The starting design was a 90-residue helical minibinder that laid its first and third helices against the strands and loops of large ribosomal subunit protein uL24.

Target: MQKIKVNDEVVVIAGKDKGKTGKVQRLNLKKSTLVVEGVNLARKALKPSQENPAGGFADMEKPIHLSNVAVVSPKTKKATRVRFEEKDGKQVRVAVACGSVLK

Starting design: SDEIEEEQLLRHIATTRRMIRRSREYIRVLQRMMRRIRNDPRRRNSPRGRRQYRRLQQKLQENQQYLRTLQQREQRYLRELREARRRMAQ

Predicted complex (target, then binder):
Amino acid sequence: MQKIKVNDEVVVIAGKDKGKTGKVQRLNLKKSTLVVEGVNLARKALKPSQENPAGGFADMEKPIHLSNVAVVSPKTKKATRVRFEEKDGKQVRVAVACGSVLK
Amino acid sequence: SDEIEEEQLLRHIATTRRMIRRSREYIRVLQRMMRRIRNDPRRRNSPRGRRQYRRLQQKLQENQQYLRTLQQREQRYLRELREARRRMAQ
């Protein structure tokens, strides 16, 4: 069972986007990376040309490493560690900071 | 709290809308470049021009798909914002 799941709210704890929050879009467990909405935006550009001297660009989120994020507690809205508990015969994730069960 | 959630959702909506605007602009540029190839018989009928057109077409499709995902993201955030505001009104 993974500590971070798709649709979790996370906060970036290291790097250029430190402090930004967002929802987990995708996980790549093999590479230990995730994509977070609004985080690590990279510009993809069309090179300037005679037809379009100014070029063009759009933003797209790039993967970041799992070690650079923490789960956001739903109650405190701050970073929290995650622990596992058994509840009704099932393993559940619990935010350490507030004791809330994470879905 | 609902107040903190509302503030975070407003920031996410603003960011998403900015990304939507840039994506639309990028799509317009791609469409313009494709039209210029189509309107030039020397490029339209050359192997190099056809390859460039296909690459632009692929980029256009990818960006149109991404734009749809951004629009869905915006609508999700707007729904969540309405729900948070409803809870705050109670």
């Amino acid at each position: 069972m993974q500590k971070i799941k798709v649709n979790d709210e996370v906060v970036v704890i290291a790097g250029k986007d430190k402090g930004k929050t967002g929802k987990v879009q995708r996980l790549n467990l093999k590479k230990s990376t995730l994509v977070v909405e609004g985080v690590n935006l990279a510009r993809k550009a069309l090179k300037p040309s005679q037809e379009n001297p100014a070029g063009g660009f759009a933003d797209m989120e790039k993967p970041i490493h799992l070690s650079n994020v923490a789960v956001v507690s739903p109650k405190t809205k701050k970073a929290t560690r995650v622990r596992f508990e058994e509840k009704d015969g099932k393993q559940v994730r619990v935010a350490v900071a507030c004791g809330s069960v994470l879905k | 709290s609902d107040e903190i959630e509302e503030e975070q959702l407003l920031r996410h909506i603003a960011t998403t809308r900015r990304m939507i605007r840039r994506s639309r602009e990028y799509i317009r540029v791609l469409q313009r470049m494709m039209r210029r190839i189509r309107n030039d018989p020397r490029r339209r009928n050359s192997p190099r021009g056809r390859r460039q057109y296909r690459r632009l077409q692929q980029k256009l499709q990818e960006n149109q798909q991404y734009l749809r995902t951004l629009q869905q993201r915006e609508q999700r955030y707007l729904r969540e914002l309405r729900e948070a505001r409803r809870r705050m009104a109670q």

On binder helix 1, Y26, V29 and L30 gathered around target L46, while M19 rested on target L41. On helix 3, Y66 lay against target M60, and binder R73, R76 and Y77 converged on target E37.

All structures and outcomes here were computed, and none was tested experimentally. Each variant was made from and compared with the best design so far, called the reference.

## Variant 1

Four binder substitutions came together: Q to H at position 8, V to A at 29, R to L at 73 and R to K at 76. Q8 had grazed target T21, V29 had touched target L46, and both arginines had formed salt bridges with target E37. The variant came out far behind in the prediction. It had no reliable pose, so lost charge pairing was only a possible cause.

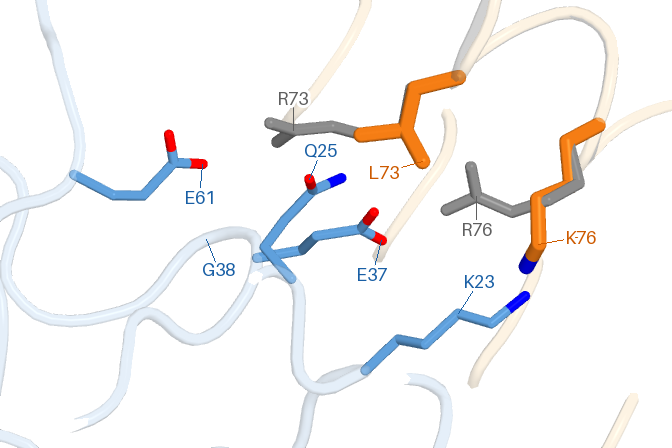
R to L at 73 and R to K at 76, overlaid on the reference pose, with old side chains gray, new ones orange and target K23, E37 and E61 blue. Throughout, dashed lines are the polar contacts of just the one model drawn; the description keeps to bonds found in a majority of the models.

## Variant 2

Helix 3 received N to Y at position 63, Y to R at 66 and Y to H at 77. N63 had brushed target A58, while Y66 and Y77 had hydrogen-bonded to target E61 and E37, respectively. The set was predicted to impair binding. R66 paired with target E61, but H77 hardly reached target E37, a loss that may have outweighed the gain.

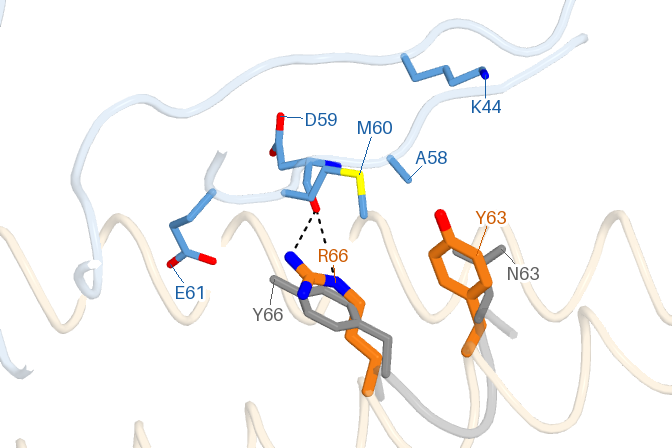
Y to R at 66 and N to Y at 63, beside target A58, M60 and E61.

## Variant 3

This variant combined E to D at position 5, Q to E at 8 and R to L at 73. Only R73 had been firmly engaged, bridging target E37 and E61. A large loss of binding was predicted, with no dependable placement. Leucine cannot balance two carboxylates, which may have been the problem.

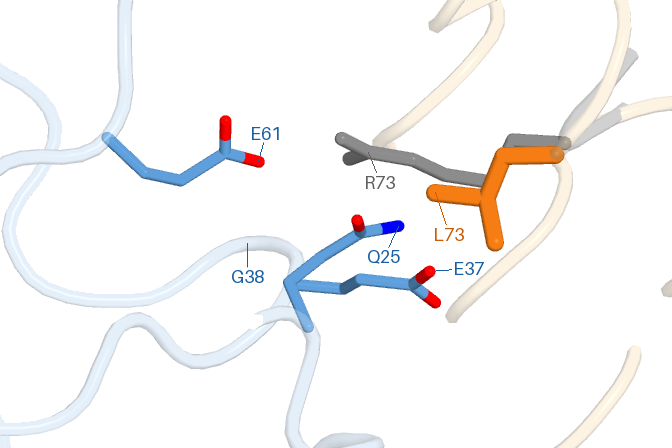
R to L at 73, overlaid on the reference pose near target E37 and E61.

## Variant 4

The single substitution Y to H at position 66 replaced a ring that had packed against target M60 and hydrogen-bonded to target E61. It was predicted to improve binding and was carried forward. H66 kept the packing and bonded instead to the backbone of target D59, while binder V29 gained contact with target N52. The smaller ring probably put its polar group at a better distance from the strand.

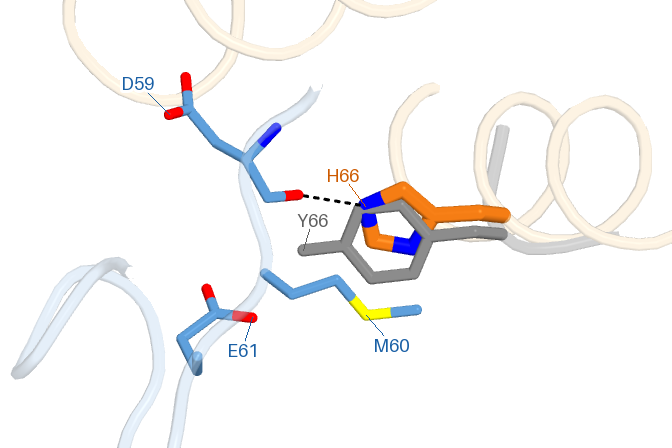
Y to H at 66, with target D59, M60 and E61.

## Variant 5

Helix 1 took Q to T at position 8, H to S at 12 and Y to M at 26. Q8 and H12 had skimmed target T21, whereas Y26 had covered target L46 and G56 through A58. The prediction put this variant far behind. M26 reached the same partners, but T8 and S12 made no lasting contact. Either losing the flat ring or loosening the start of the helix could have been responsible.

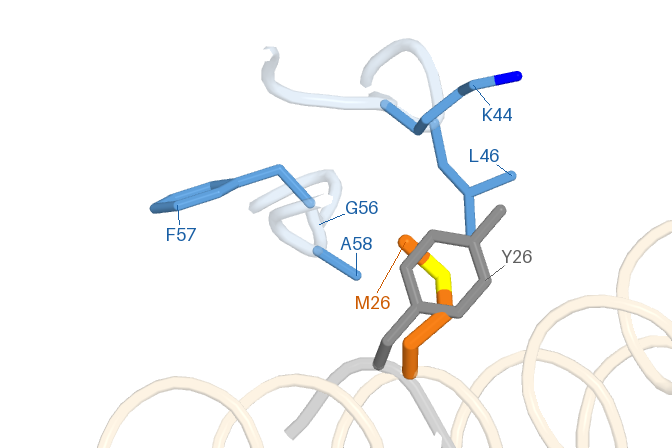
Y to M at 26, against target L46, F57 and A58.

## Variant 6

R to L at position 76 was made alone. The arginine had paired with target E37 while lying against the like-charged target K23. The substitution was predicted to impair binding severely, and no credible pose emerged. The salt bridge apparently mattered more than any repulsion from the lysine.

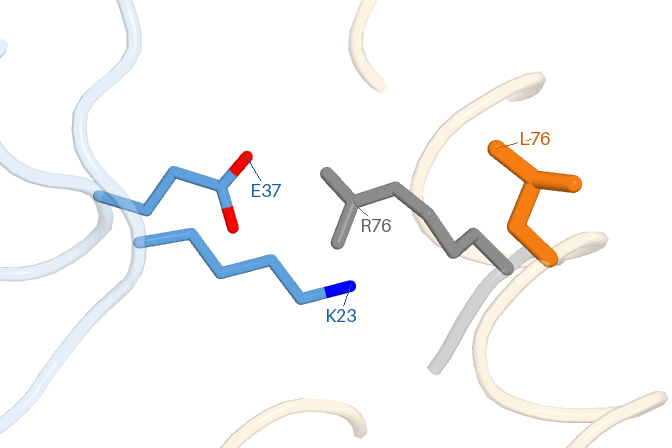
R to L at 76, with target K23 and E37.

## Variant 7

H to Y at position 12 enlarged a residue that had lightly touched target E9, T21 and G22. It came out behind in the prediction. Y12 packed against all three and hydrogen-bonded to the first two, although binder R76 lost its packing against target K23. The contacts did not clearly explain the result.

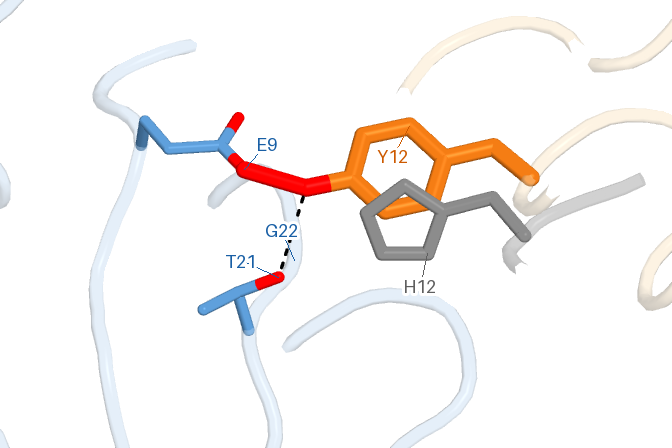
H to Y at 12, beside target E9, T21 and G22.

## Variant 8

H to Y at position 12 returned with V to I at 29, Y to V at 77 and E to I at 80. V29 had touched target L46 and N52, Y77 had bonded to target E37, and E80 had no regular partner. This combination fell far behind in the prediction. I29 kept its neighbors, but Y12 replaced Y77 at target E37 and binder M19 left target L41, suggesting that the binder had shifted.

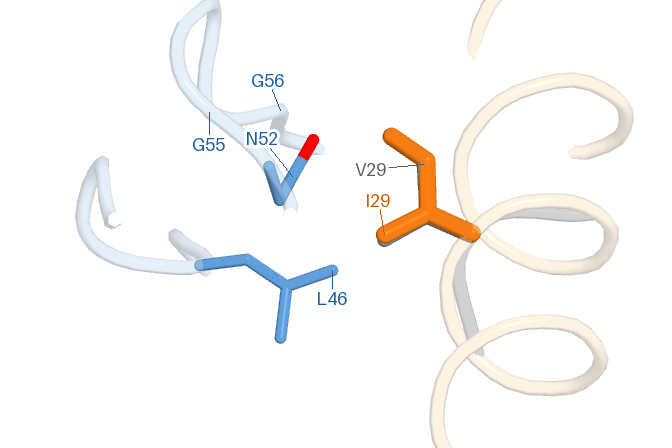
V to I at 29 near target L46 and N52, with the old binder overlaid on the new pose.

## Variant 9

Three binder arginines changed: R to A at position 22, R to T at 32 and R to Y at 76. R22 and R76 had paired with target D59 and E37, respectively, and R32 had grazed target E51 and N52. Predicted binding was greatly impaired. The binder could not be placed with confidence, perhaps because it had shed positive charge facing acidic residues.

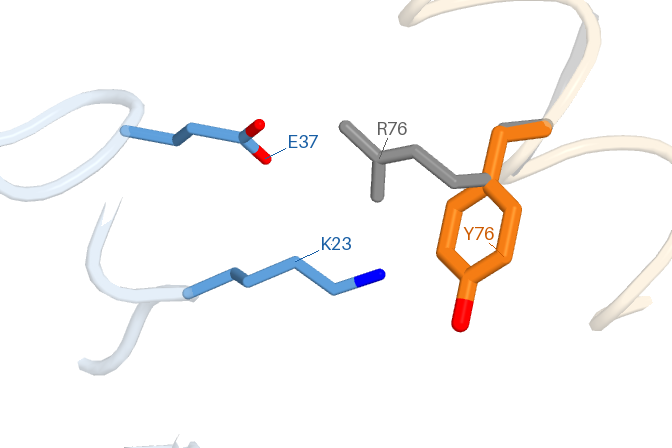
R to Y at 76, overlaid on the reference pose near target K23 and E37.

## Variant 10

The substitutions were H to R at position 12, V to G at 29 and N to M at 63. H12 and N63 had made only glancing contacts, while V29 had rested on target L46 and N52. The variant came out ahead in the prediction and became the reference.

R12 formed a salt bridge with target E9 and a hydrogen bond with target T21, and M63 packed against target A58. G29 gave up most of its contact, but binder Y26 reached target K44 and the backbone of A45. Longer side chains plausibly filled gaps, though no substitution could be credited alone.

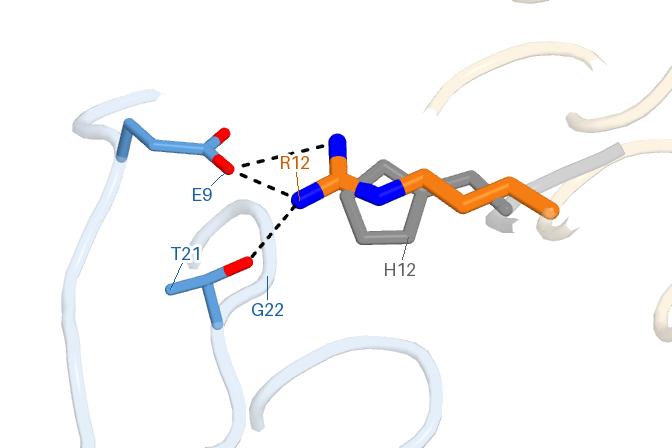
H to R at 12, with target E9, T21 and G22.

## Variant 11

This variant carried R to H at position 12, Y to W at 26, R to K at 43 and R to M at 73. The arginines had all paired with target glutamates, and Y26 had occupied the patch around target L46. It came out far behind in the prediction, without a trustworthy pose. Lost salt bridges or crowding by tryptophan might have contributed.

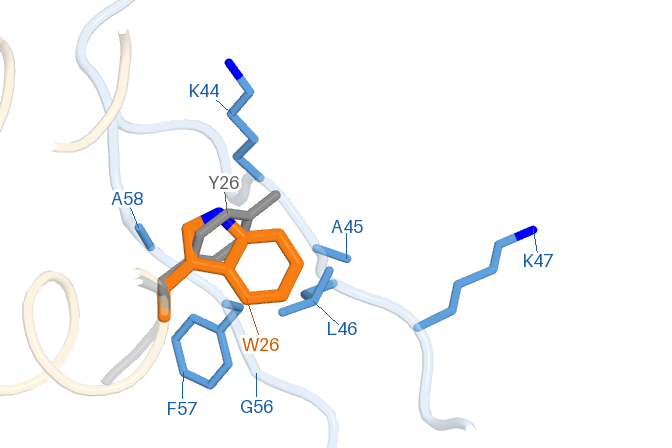
Y to W at 26, overlaid on the reference pose near target K44, L46 and F57.

## Variant 12

Y to V at position 26 accompanied R to K at 76 and Y to I at 77. Y26 had spanned two target strands, and the other two had held target E37. Together they were predicted to impair binding greatly. V26 no longer reached target K44 or A45, and neither K76 nor I77 bonded to target E37. Lysine kept the charge but may have lacked arginine's reach.

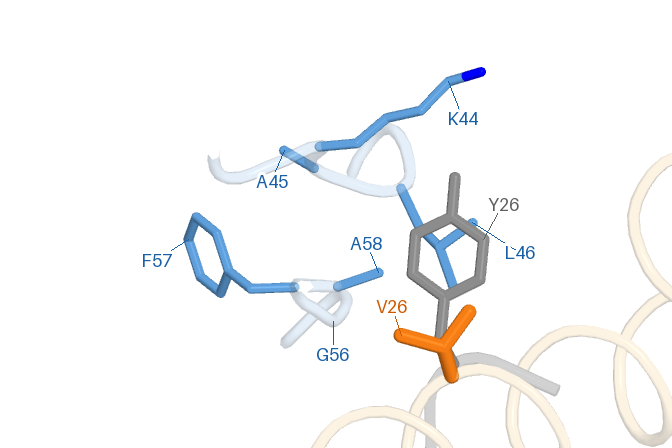
Y to V at 26, with target K44, A45, L46 and F57.

## Variant 13

Next came R to Q at position 22, L to M at 30, R to E at 32 and R to K at 73. In that order, the old residues had contacted target D59, L46, N52 and the pair E37 and E61. The prediction left this variant far behind and its placement uncertain. Lysine may bridge two carboxylates less well than arginine, and binder E32 may have repelled target E51.

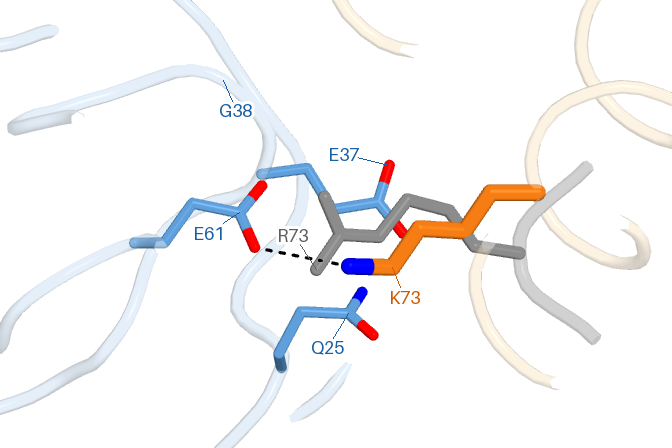
R to K at 73, overlaid on the reference pose near target E37 and E61.

## Variant 14

The binder received E to A at position 7, R to G at 22, R to A at 36 and R to K at 55. R22 had touched target F57 and paired with target D59, R36 had leaned on target E51, and the others had no stable partners. The set was predicted to improve binding, and all four substitutions were kept. The salt bridge disappeared, A36 still touched target E51, and binder M33 gained target N52. These contacts offered no clear explanation, though smaller residues may have let helix 1 settle closer.

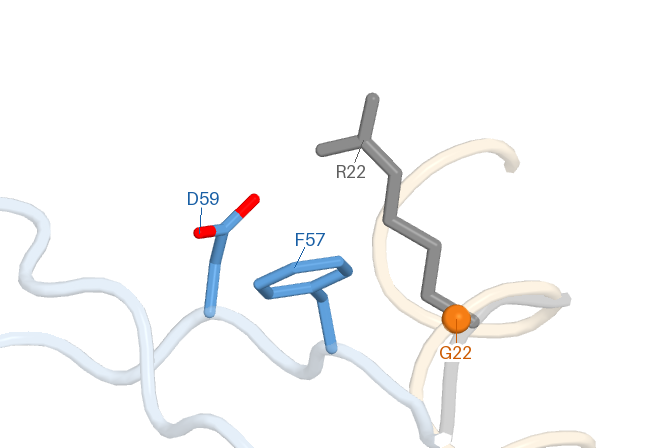
R to G at 22, beside target F57 and D59.

## Variant 15

This variant joined R to V at position 12, M to L at 19, Y to H at 26 and H to F at 66. R12 had bonded to target E9 and T21, and H66 to the backbone of target D59. M19 and Y26 had covered target L41 and L46, respectively. Binding was predicted to be heavily impaired. H26 kept much of the packing, but V12 and F66 lost their polar bonds and L19 slipped off target L41, so several losses probably added up.

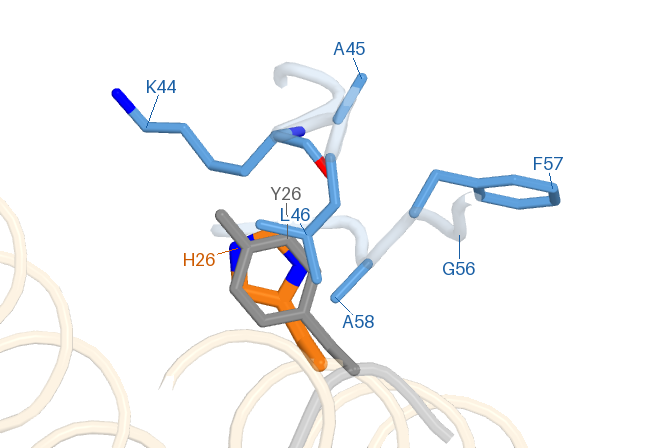
Y to H at 26, with target K44, A45, L46 and A58.

## Variant 16

L to H at position 30 came with R to Y at 76 and E to P at 80. L30 had touched target L46, R76 had paired with target E37, and E80 had brushed target K23. The variant came out behind in the prediction. H30 kept its contact, while Y76 lay against target K23 without a salt bridge. That loss, or proline distorting helix 3, could have explained the decline.

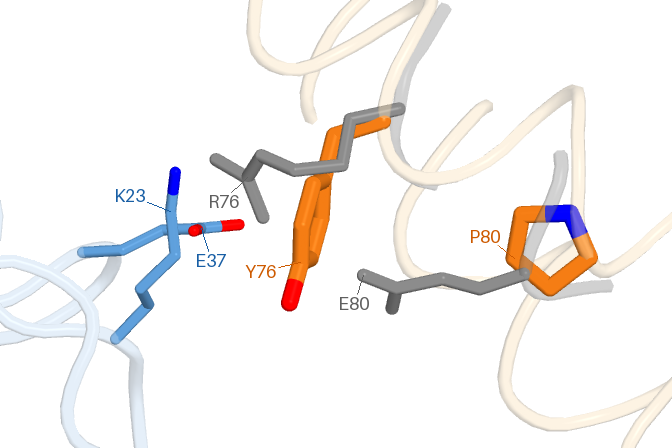
R to Y at 76 and E to P at 80, near target K23 and E37.

## What the predictions favored

The best design was variant 14, which included the substitutions of variants 4 and 10 and came out far ahead of the start in the prediction, with a confidently modelled interface.

Final design: SDEIEEAQLLRRIATTRRMIRGSREYIRGLQRMMRAIRNDPRRRNSPRGRRQYRKLQQKLQEMQQHLRTLQQREQRYLRELREARRRMAQ

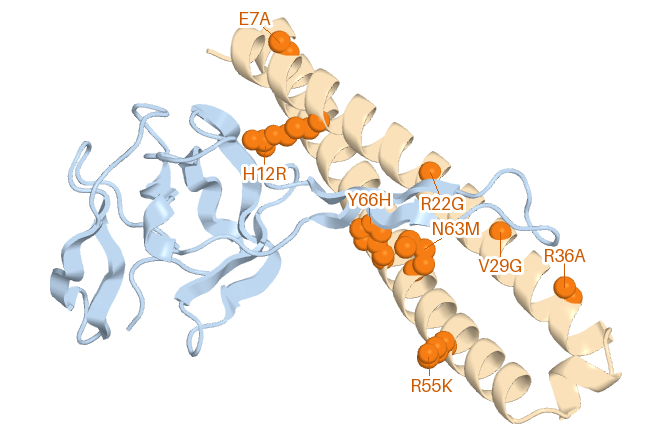
The final complex, with the target pale blue, the binder pale orange and side chains that differ from the start as orange spheres.

On binder helix 3, the predictions favored arginines at 73 and 76 and a hydrogen-bonding tyrosine at 77, all facing target E37. Every variant that replaced one of them fell behind, even with lysine, although only position 76 was tested alone. At 66 they preferred histidine to tyrosine, with its ring against target M60 and a bond to the backbone of target D59.

On helix 1, they favored tyrosine at 26 across the patch around target L46, supported by nonpolar binder residues M19, L30 and M33. Arginine at 12 facing target E9, methionine at 63 on helix 3, and small residues at 22, 29 and 36 were favored only as parts of combinations.

The predictions argued against tyrosine at 12, against combinations that replaced binder Y26, and above all against removing the arginines that faced target E37.